The starting design is an antibody Fv that sits against helices and loops of a GYD domain-containing protein from a Rhodospirillaceae bacterium. Every structure and outcome here is computed, and none is measured in an assay.

Target sequence: MPLFMTEAKFTEETLGLMTTRPSDRPDAVAKVIEAHGGKLQNFYWVFGDTDVVFTYEARNNETALAILMALSNGDAVAFHKTRVLISNKEAMAAMRRAGRVKTGYTWPRREWEGWIDEGGEG

Starting design: VH: QVQLVQSGAEVKKPGSSVKVSCKASGGSLYFHYVSWVRQAPGQGLEWMGGIFAFLGLDNYAQKFQGRVTITADESTSTAYMELSSLRSEDTAVYYCARTNSSVGGFLPIWGQGTMVTVSS VL: DIQMTQSPSTLSASVGDRVTITCRASRDISDKLAWYQQKPGKAPKLLIYLASNLHSGVPSRFSGSGSGTEFTLTISSLQPDDFATYYCQQKSAGYIFTFGGGTKVEIK

Predicted starting complex, target first:
């Protein structure tokens, strides 16, 4: 399953209410994600321009978007941003595929190396 | 769009309790703060408290602490306010209202109100 | 906690008048203030949020101004539909709300 990472900033009102009693955010977020067939992997509070970051699996982009709409269809979150995560193994597979496809594109460095390698001091 | 429909008027005796319901249609309450506000005849608006179910948190105005319990049922999109130890001074219209972040966390959506009369 | 003082409590005006209602907070509340209109037997209706933003569907003759501790609701040219009671409301972090005492706008 594709893996997604979402960062979110809580509204001032929400953070204020949370200071009155502890609120278990991973459990609540996991329930929403699981309702759409996904799975929460990790959840952390962060310093910076956002308050929390969490990673989750979702079947596809449509499902991930439905999760985000559900989570952002309310008053708790001021803004959020989400990205699809690509593992290093997946990236390496993409690199190998890109190297095998004939596009007609010739890298400038290879042309320069060819001139040098052929003994062309010229 | 979203409508809040409250339970009907009630006549209660002093010392009893009342529980008013507030059901959302065309939307959800779970991800919003639901506020309860009352208004005695000829008087102004008085905030009582509210609940944010997604956060698992409820809060109350100091005046009502200990007499009011506010709850929510996610499966029915319904919030409840229960006021105990009723007195004649509790005779009022009780409103539920839902916040919306698109209007800065204020109250654009109100129920129709529930009249609660406390008399002997 | 935060107290909201509205003035005047009652205001008599004629159609076409400019009407000004004032709300004073006991502490600096930045722009965390809304204005509501309420007619007899009906729920309040949001007019202005965050001191100066007009809510959708509210006529442009309504405007809000102020920040900190003093806020003003202005109706530039009073219409028959505007005879009602108006309330200001502050919000504090943690969903703590306080309403002003109300201003009843009556026909002169």
């Amino acid at each position: 399953m594709p893996l997604f990472m979402t960062e979110a900033k809580f509204t001032e009102e929400t953070l204020g209410l949370m200071t009155t009693r502890p609120s278990d955010r991973p459990d609540a977020v996991a329930k929403v994600i699981e309702a759409h067939g996904g799975k929460l992997q990790n959840f952390y509070w962060v310093f910076g321009d956002t308050d929390v970051v969490f990673t989750y699996e979702a079947r596809n982009n449509e499902t991930a978007l439905a999760i985000l709409m559900a989570l952002s269809n309310g008053d708790a979150v001021a803004f959020h941003k989400t990205r699809v995560l690509i593992s290093n193994k997946e990236a390496m597979a993409a690199m190998r595929r890109a190297g095998r496809v004939k596009t007609g594109y010739t890298w400038p460095r290879r042309e320069w190396e060819g001139w040098i390698d052929e003994g062309g001091e010229g | 769009q979203v409508q809040l429909v409250q339970s009907g008027a009630e006549v209660k005796k002093p010392g009893s309790s009342v529980k008013v319901s507030c059901k959302a249609s065309g939307g959800s309450l779970y991800f919003h703060y639901v506020s309860w506000v009352r208004q005695a005849p000829g008087q102004g608006l008085e905030w009582m408290g509210g609940i944010f179910a997604f956060l698992g948190l409820d809060n109350y105005a100091q005046k009502f602490q200990g007499r009011v319990t506010i709850t929510a049922d996610e499966s029915t999109s319904t919030a409840y306010m229960e006021l105990s130890s009723l007195r004649s001074e509790d005779t009022a219209v009780y409103y539920c209202a839902r916040t919306n972040s698109s209007v800065g966390g204020f109250l654009p959506i109100w129920g129709q109100g529930t009249m609660v009369t406390v008399s002997s | 906690d935060i107290q909201m003082t509205q003035s005047p409590s009652t205001l008599s005006a004629s159609v076409g008048d400019r009407v000004t209602i004032t709300c004073r907070a006991s502490r600096d509340i930045s722009d965390k203030l809304a204005w509501y209109q309420q007619k007899p037997g009906k729920a309040p209706k949001l007019l202005i949020y965050l001191a100066s933003n007009l809510h959708s569907g509210v006529p442009s003759r309504f405007s809000g101004s102020g920040s900190g501790t003093e806020f003003t609701l202005t109706i530039s040219s009073l219409q028959p539909d505007d005879f009602a009671t108006y309330y200001c409301q502050q919000k504090s972090a943690g969903y703590i709300f306080t309403f002003g005492g109300g201003t009843k706008v009556e026909i002169k």

Binder residues are marked HC (heavy chain) or LC (light chain) and numbered sequentially along each chain, not by an antibody scheme. HC F31, F52, F54, L55 and L57 cover a largely nonpolar surface that includes target L17, M18, V32, L71 and A76. Hydrogen bonds from CDR-H1 and CDR-H3 converge on target D75, and HC D58 forms a salt bridge with target R21. LC K32 and K91 pair with target E12 and E13, respectively, while LC Y95 lies against target E13 and L17.

What happens with HC F31T + HC L55S + LC Y95K? Predicted affinity falls sharply, and the starting design remains the parent sequence. The mutant cannot be placed reliably, so we can reason only from the old contacts: HC F31 with target V32, A70 and L71, HC L55 with target T14, and LC Y95 with target E13 and L17. Smaller or charged replacements probably give up too much nonpolar contact.

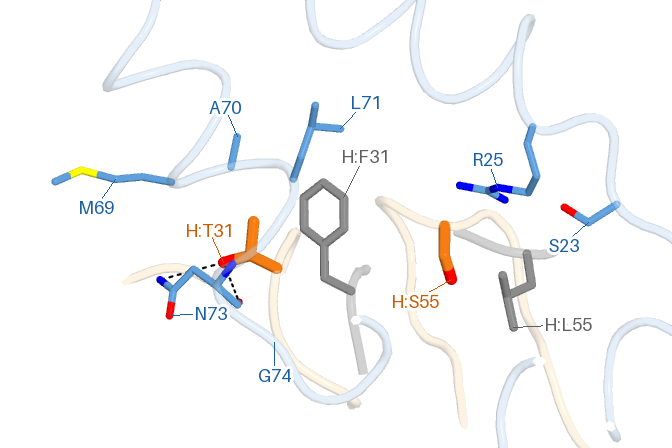
HC F31T + HC L55S, with old side chains gray and new ones orange, near target S23, A70 and L71 in blue. Each close-up shows one of several predicted models, with close polar atoms joined by dashes; the text follows the consensus of the predictions, so the two can differ.

How does HC L55I + LC Y95F fare? It is predicted to bind better and becomes the parent sequence. Isoleucine, branching nearer the backbone, keeps target T14 and also reaches M18. LC F95 retains the tyrosine's contacts without its hydroxyl. Elsewhere, HC F52 gains target L17 and the HC Y33 backbone bonds to target D75, although LC K32 loses its salt bridge and HC S101 its packing against D75. A closer nonpolar fit may explain the gain, but neither change can be credited alone.

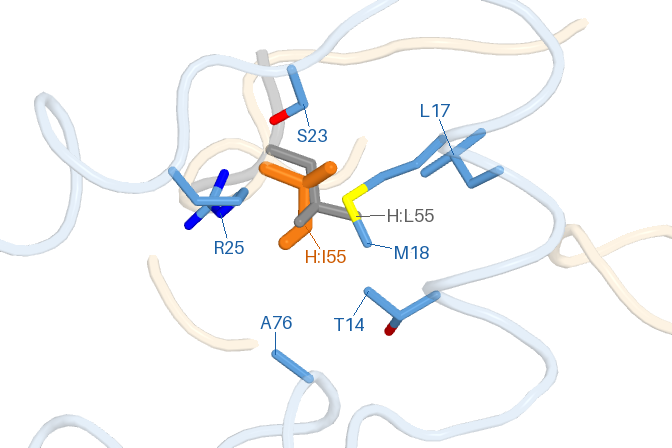
HC L55I beside target T14, L17 and M18.

What about HC I55L + LC A93S? The modelled interaction gets weaker. LC S93 adds a hydrogen bond to the backbone of target E12, and the HC L55 backbone adds one to target R25. However, leucine lets go of target M18, and HC F52 loses target L17. The new bonds apparently do not repay the lost packing.

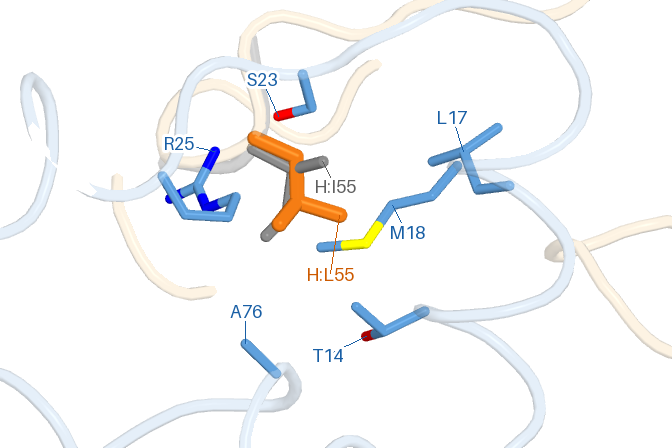
HC I55L with target T14, M18 and R25.

Where does HC F52Y + LC F95M lead? This mutant is predicted to bind far worse, with no dependable bound structure. Both original rings touch target L17, so adding a hydroxyl to one and replacing the other with a flexible chain may disturb a shared patch.

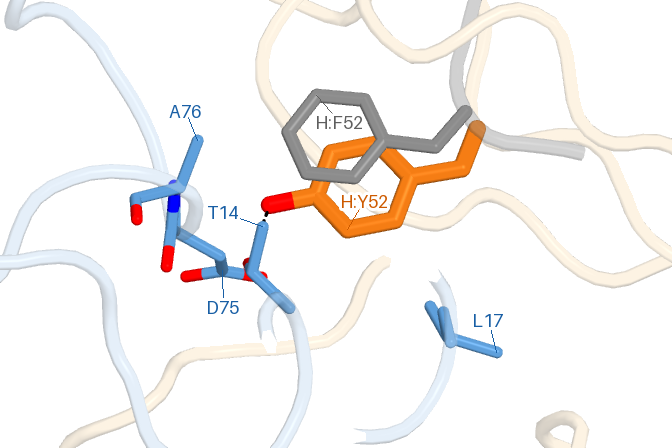
HC F52Y near target L17, D75 and A76.

What does HC G105L do? Predicted affinity rises, and the change joins the parent sequence. Glycine makes no lasting contact, whereas leucine rests against target T11, E13 and D75. Even polar residues offer carbon atoms to pack against, and leucine probably fills unused space among them.

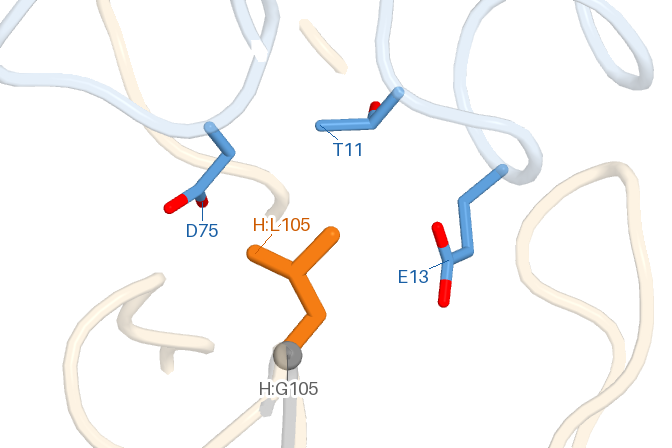
HC G105L among target T11, E13 and D75.

And LC K91N? The modelled interaction gets much weaker, and the binding arrangement becomes uncertain. Lysine lies along target E13 and pairs with its negative charge. Asparagine is shorter and neutral, so this lone change suggests that the lysine's reach and charge help anchor the interface.

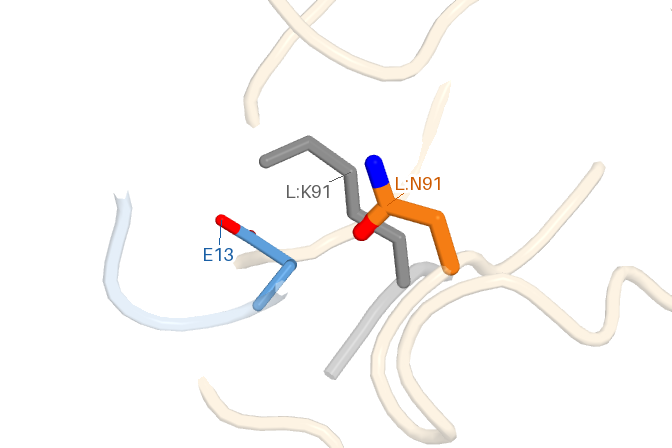
LC K91N beside target E13.

How does LC A93P compare? Predicted affinity is about the same, and the parent sequence keeps alanine. Proline settles against target E12, where alanine only grazes E12, E13 and G16, but this extra contact seems to count for little.

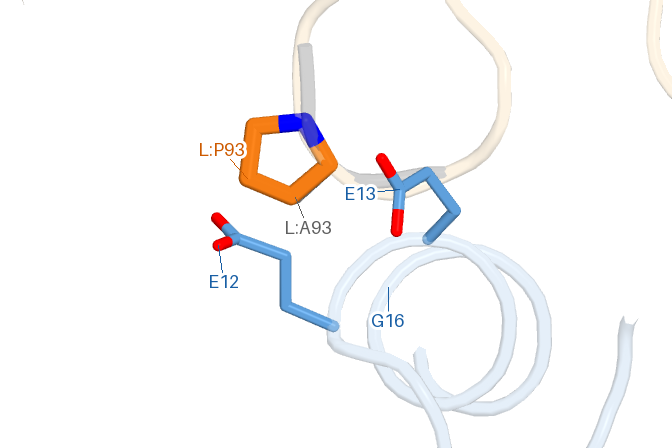
LC A93P near target E12, E13 and G16.

What follows from HC I55Q + LC K91D? Predicted affinity falls steeply, leaving no trustworthy structure. Aspartate would face target E13 with a like charge instead of a salt bridge, and glutamine would put a polar amide where isoleucine meets target T14 and M18. Either could contribute.

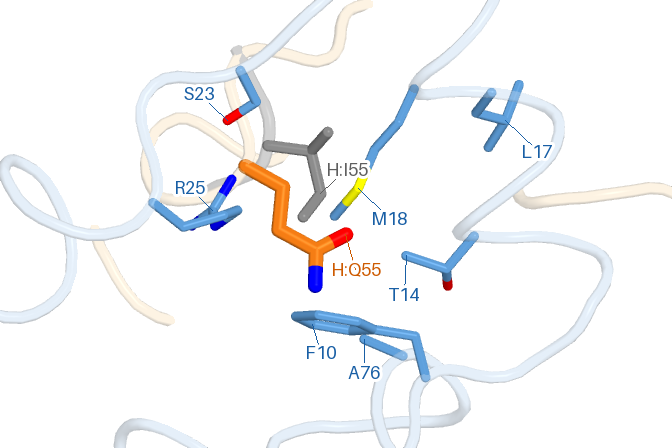
HC I55Q with target T14, M18 and S23.

What should we expect of HC I55L + HC L105G + LC A93P? It is predicted to bind much worse. HC L55 again lacks target M18, and glycine gives up target T11, E13 and D75. HC F52 also loses target L17, and HC D58 its backbone bond to target R21. Proline touches target E12 and makes little difference alone, so the HC reversions are the likelier cause.

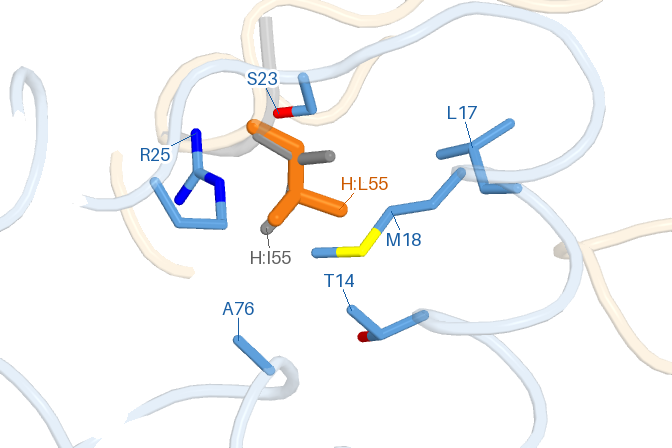
HC I55L alongside target T14, L17 and M18.

How does the interface take HC F52Y + HC L57F + HC N100Y? The modelled interaction gets far weaker. HC Y52 keeps its neighbours and adds a hydrogen bond to the backbone of target A76, while HC Y100, like asparagine, only brushes target D75. But HC F57 and I55 both lose target M18, and HC N59 loses target L17. The added bulk may prevent CDR-H2 from seating closely.

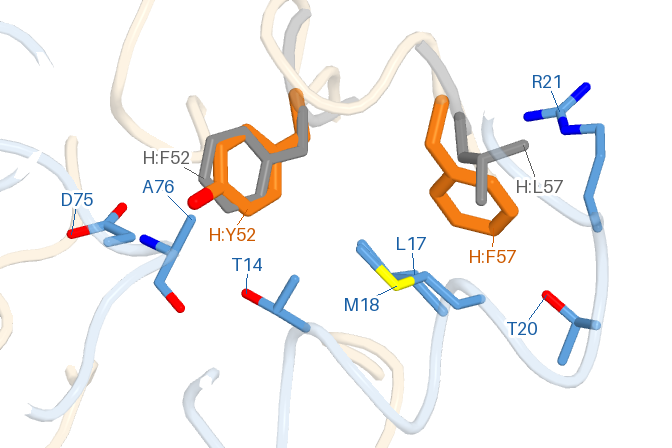
HC F52Y + HC L57F near target L17, M18, R21 and A76.

What comes of HC F52T + HC L105T + LC F95V? Predicted affinity falls a long way, and the mutant has no well-defined position on the target. Each side chain shrinks, plausibly uncovering parts of target E13, L17 and D75 that the parent sequence covers.

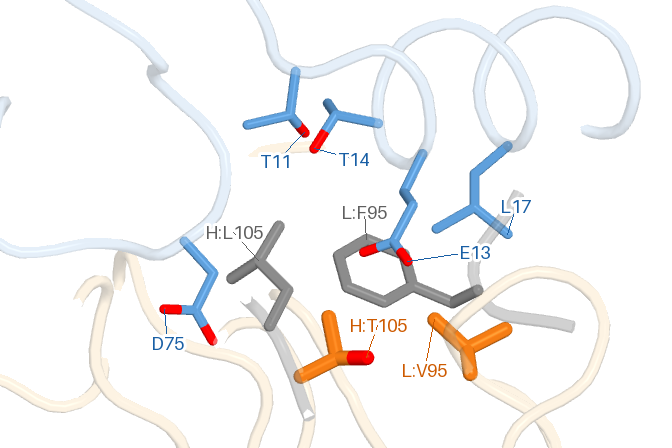
LC F95V + HC L105T with target T11, E13, L17 and D75.

What if we make LC K32S + LC S92Y? The mutant is predicted to bind far worse and yields no reliable complex. In the parent sequence, LC K32 and S92 only skim target E12 and E13, respectively, so direct contacts do not explain this. Losing positive charge near the glutamates, or crowding by tyrosine, might.

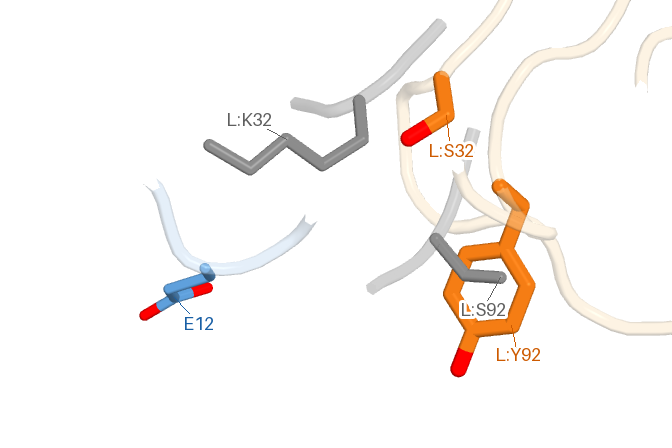
LC K32S + LC S92Y near target E12.

How about HC F31L + HC L105G + LC F95Y? The modelled interaction gets much weaker. HC L31 trades target V32 and A70 for L71 and N73, HC F54 loses target A28, and glycine again forfeits the contacts of HC L105. LC Y95 gains a hydrogen bond to the backbone of target D75, seemingly too little compensation.

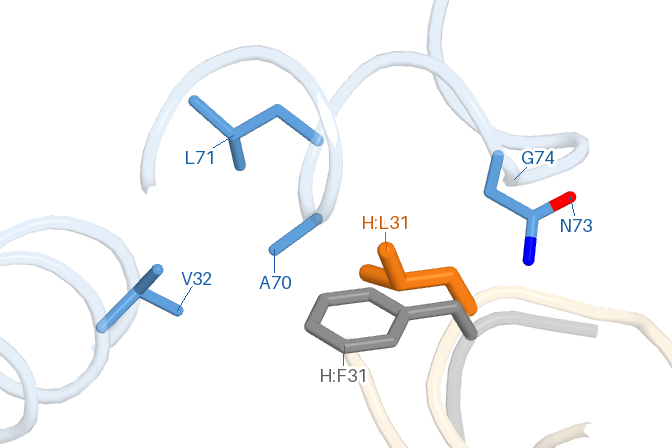
HC F31L among target V32, A70, L71 and N73.

What is the effect of HC G56R + HC S101K + LC A93P? Predicted affinity rises, and all three changes enter the parent sequence. Where glycine has no stable partner, HC R56 forms a salt bridge with target D27 and touches A28, though it approaches the positive charge of target K31. HC K101 keeps serine's backbone bond to target D75 and adds hydrogen bonds to the backbones of target S72, G74 and V77, whose carbonyl oxygens suit an ammonium group. Proline hardly engages the target, so the HC changes probably supply the gain, in unknown shares.

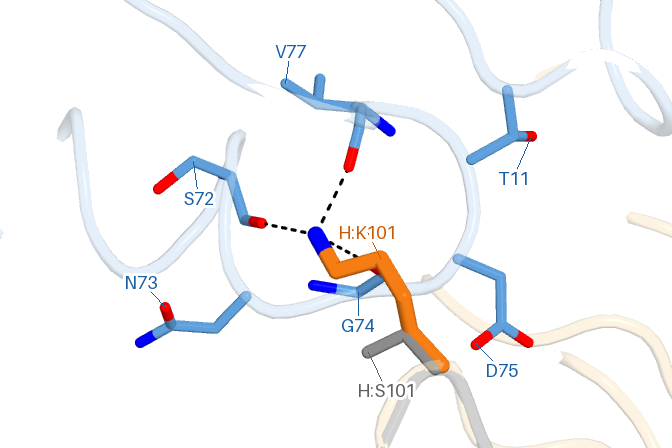
HC S101K beside target S72, G74, D75 and V77.

And what does HC F31R + HC K101Y bring? It is predicted to bind much worse. HC R31 bonds to the backbone of target A70 but leaves V32. HC Y101 reaches target T11 and A78 while giving up the lysine's bonds to S72, G74 and V77, and HC F54 loses target A28 and L71. The new contacts appear to be poor substitutes for the old.

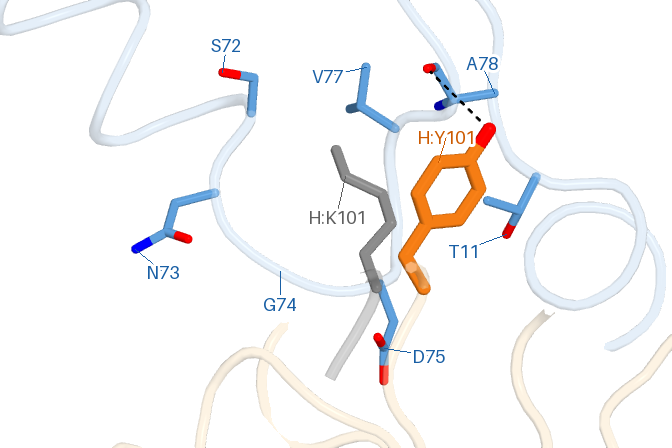
HC K101Y near target T11, S72, G74, V77 and A78.

The best design overall carries HC L55I + HC G56R + HC S101K + HC G105L + LC A93P + LC Y95F. It is predicted to bind far better than the start, with a confidently modelled interface.

Its sequence: VH: QVQLVQSGAEVKKPGSSVKVSCKASGGSLYFHYVSWVRQAPGQGLEWMGGIFAFIRLDNYAQKFQGRVTITADESTSTAYMELSSLRSEDTAVYYCARTNKSVGLFLPIWGQGTMVTVSS VL: DIQMTQSPSTLSASVGDRVTITCRASRDISDKLAWYQQKPGKAPKLLIYLASNLHSGVPSRFSGSGSGTEFTLTISSLQPDDFATYYCQQKSPGFIFTFGGGTKVEIK

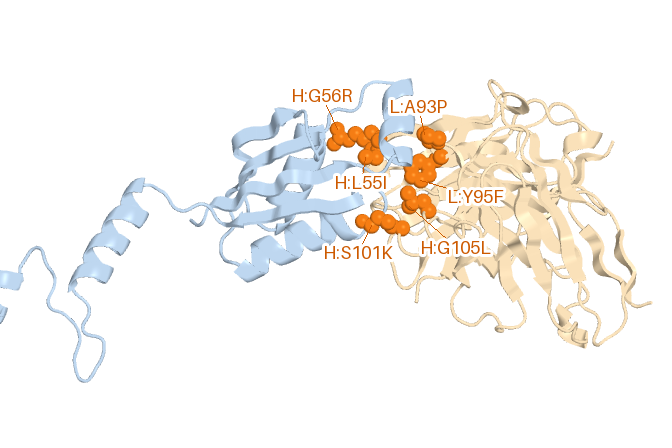
The whole final complex, with the target pale blue, the binder pale orange and side chains that differ from the start as orange spheres.

So what does this target want from a binder? The predictions favor a nonpolar core: phenylalanines at HC 31, 52 and 54 and LC 95, isoleucine at HC 55 and leucine at HC 57 against target M18, and leucine at HC 105 beside target T11, E13 and D75. Around it, they favor opposite charges, with LC K91, HC D58 and HC R56 facing target E13, R21 and D27, respectively. Hydrogen bonds from HC H32, T99 and K101 hold the target loop around D75. Single changes support HC L105 and LC K91 most directly, while the other preferences rest on combined changes or on contacts alone.

The predictions disfavor shrinking the core side chains or making them polar, crowding HC 52 and 57, removing the positive charge opposite target E13, and trading close packing for an extra hydrogen bond.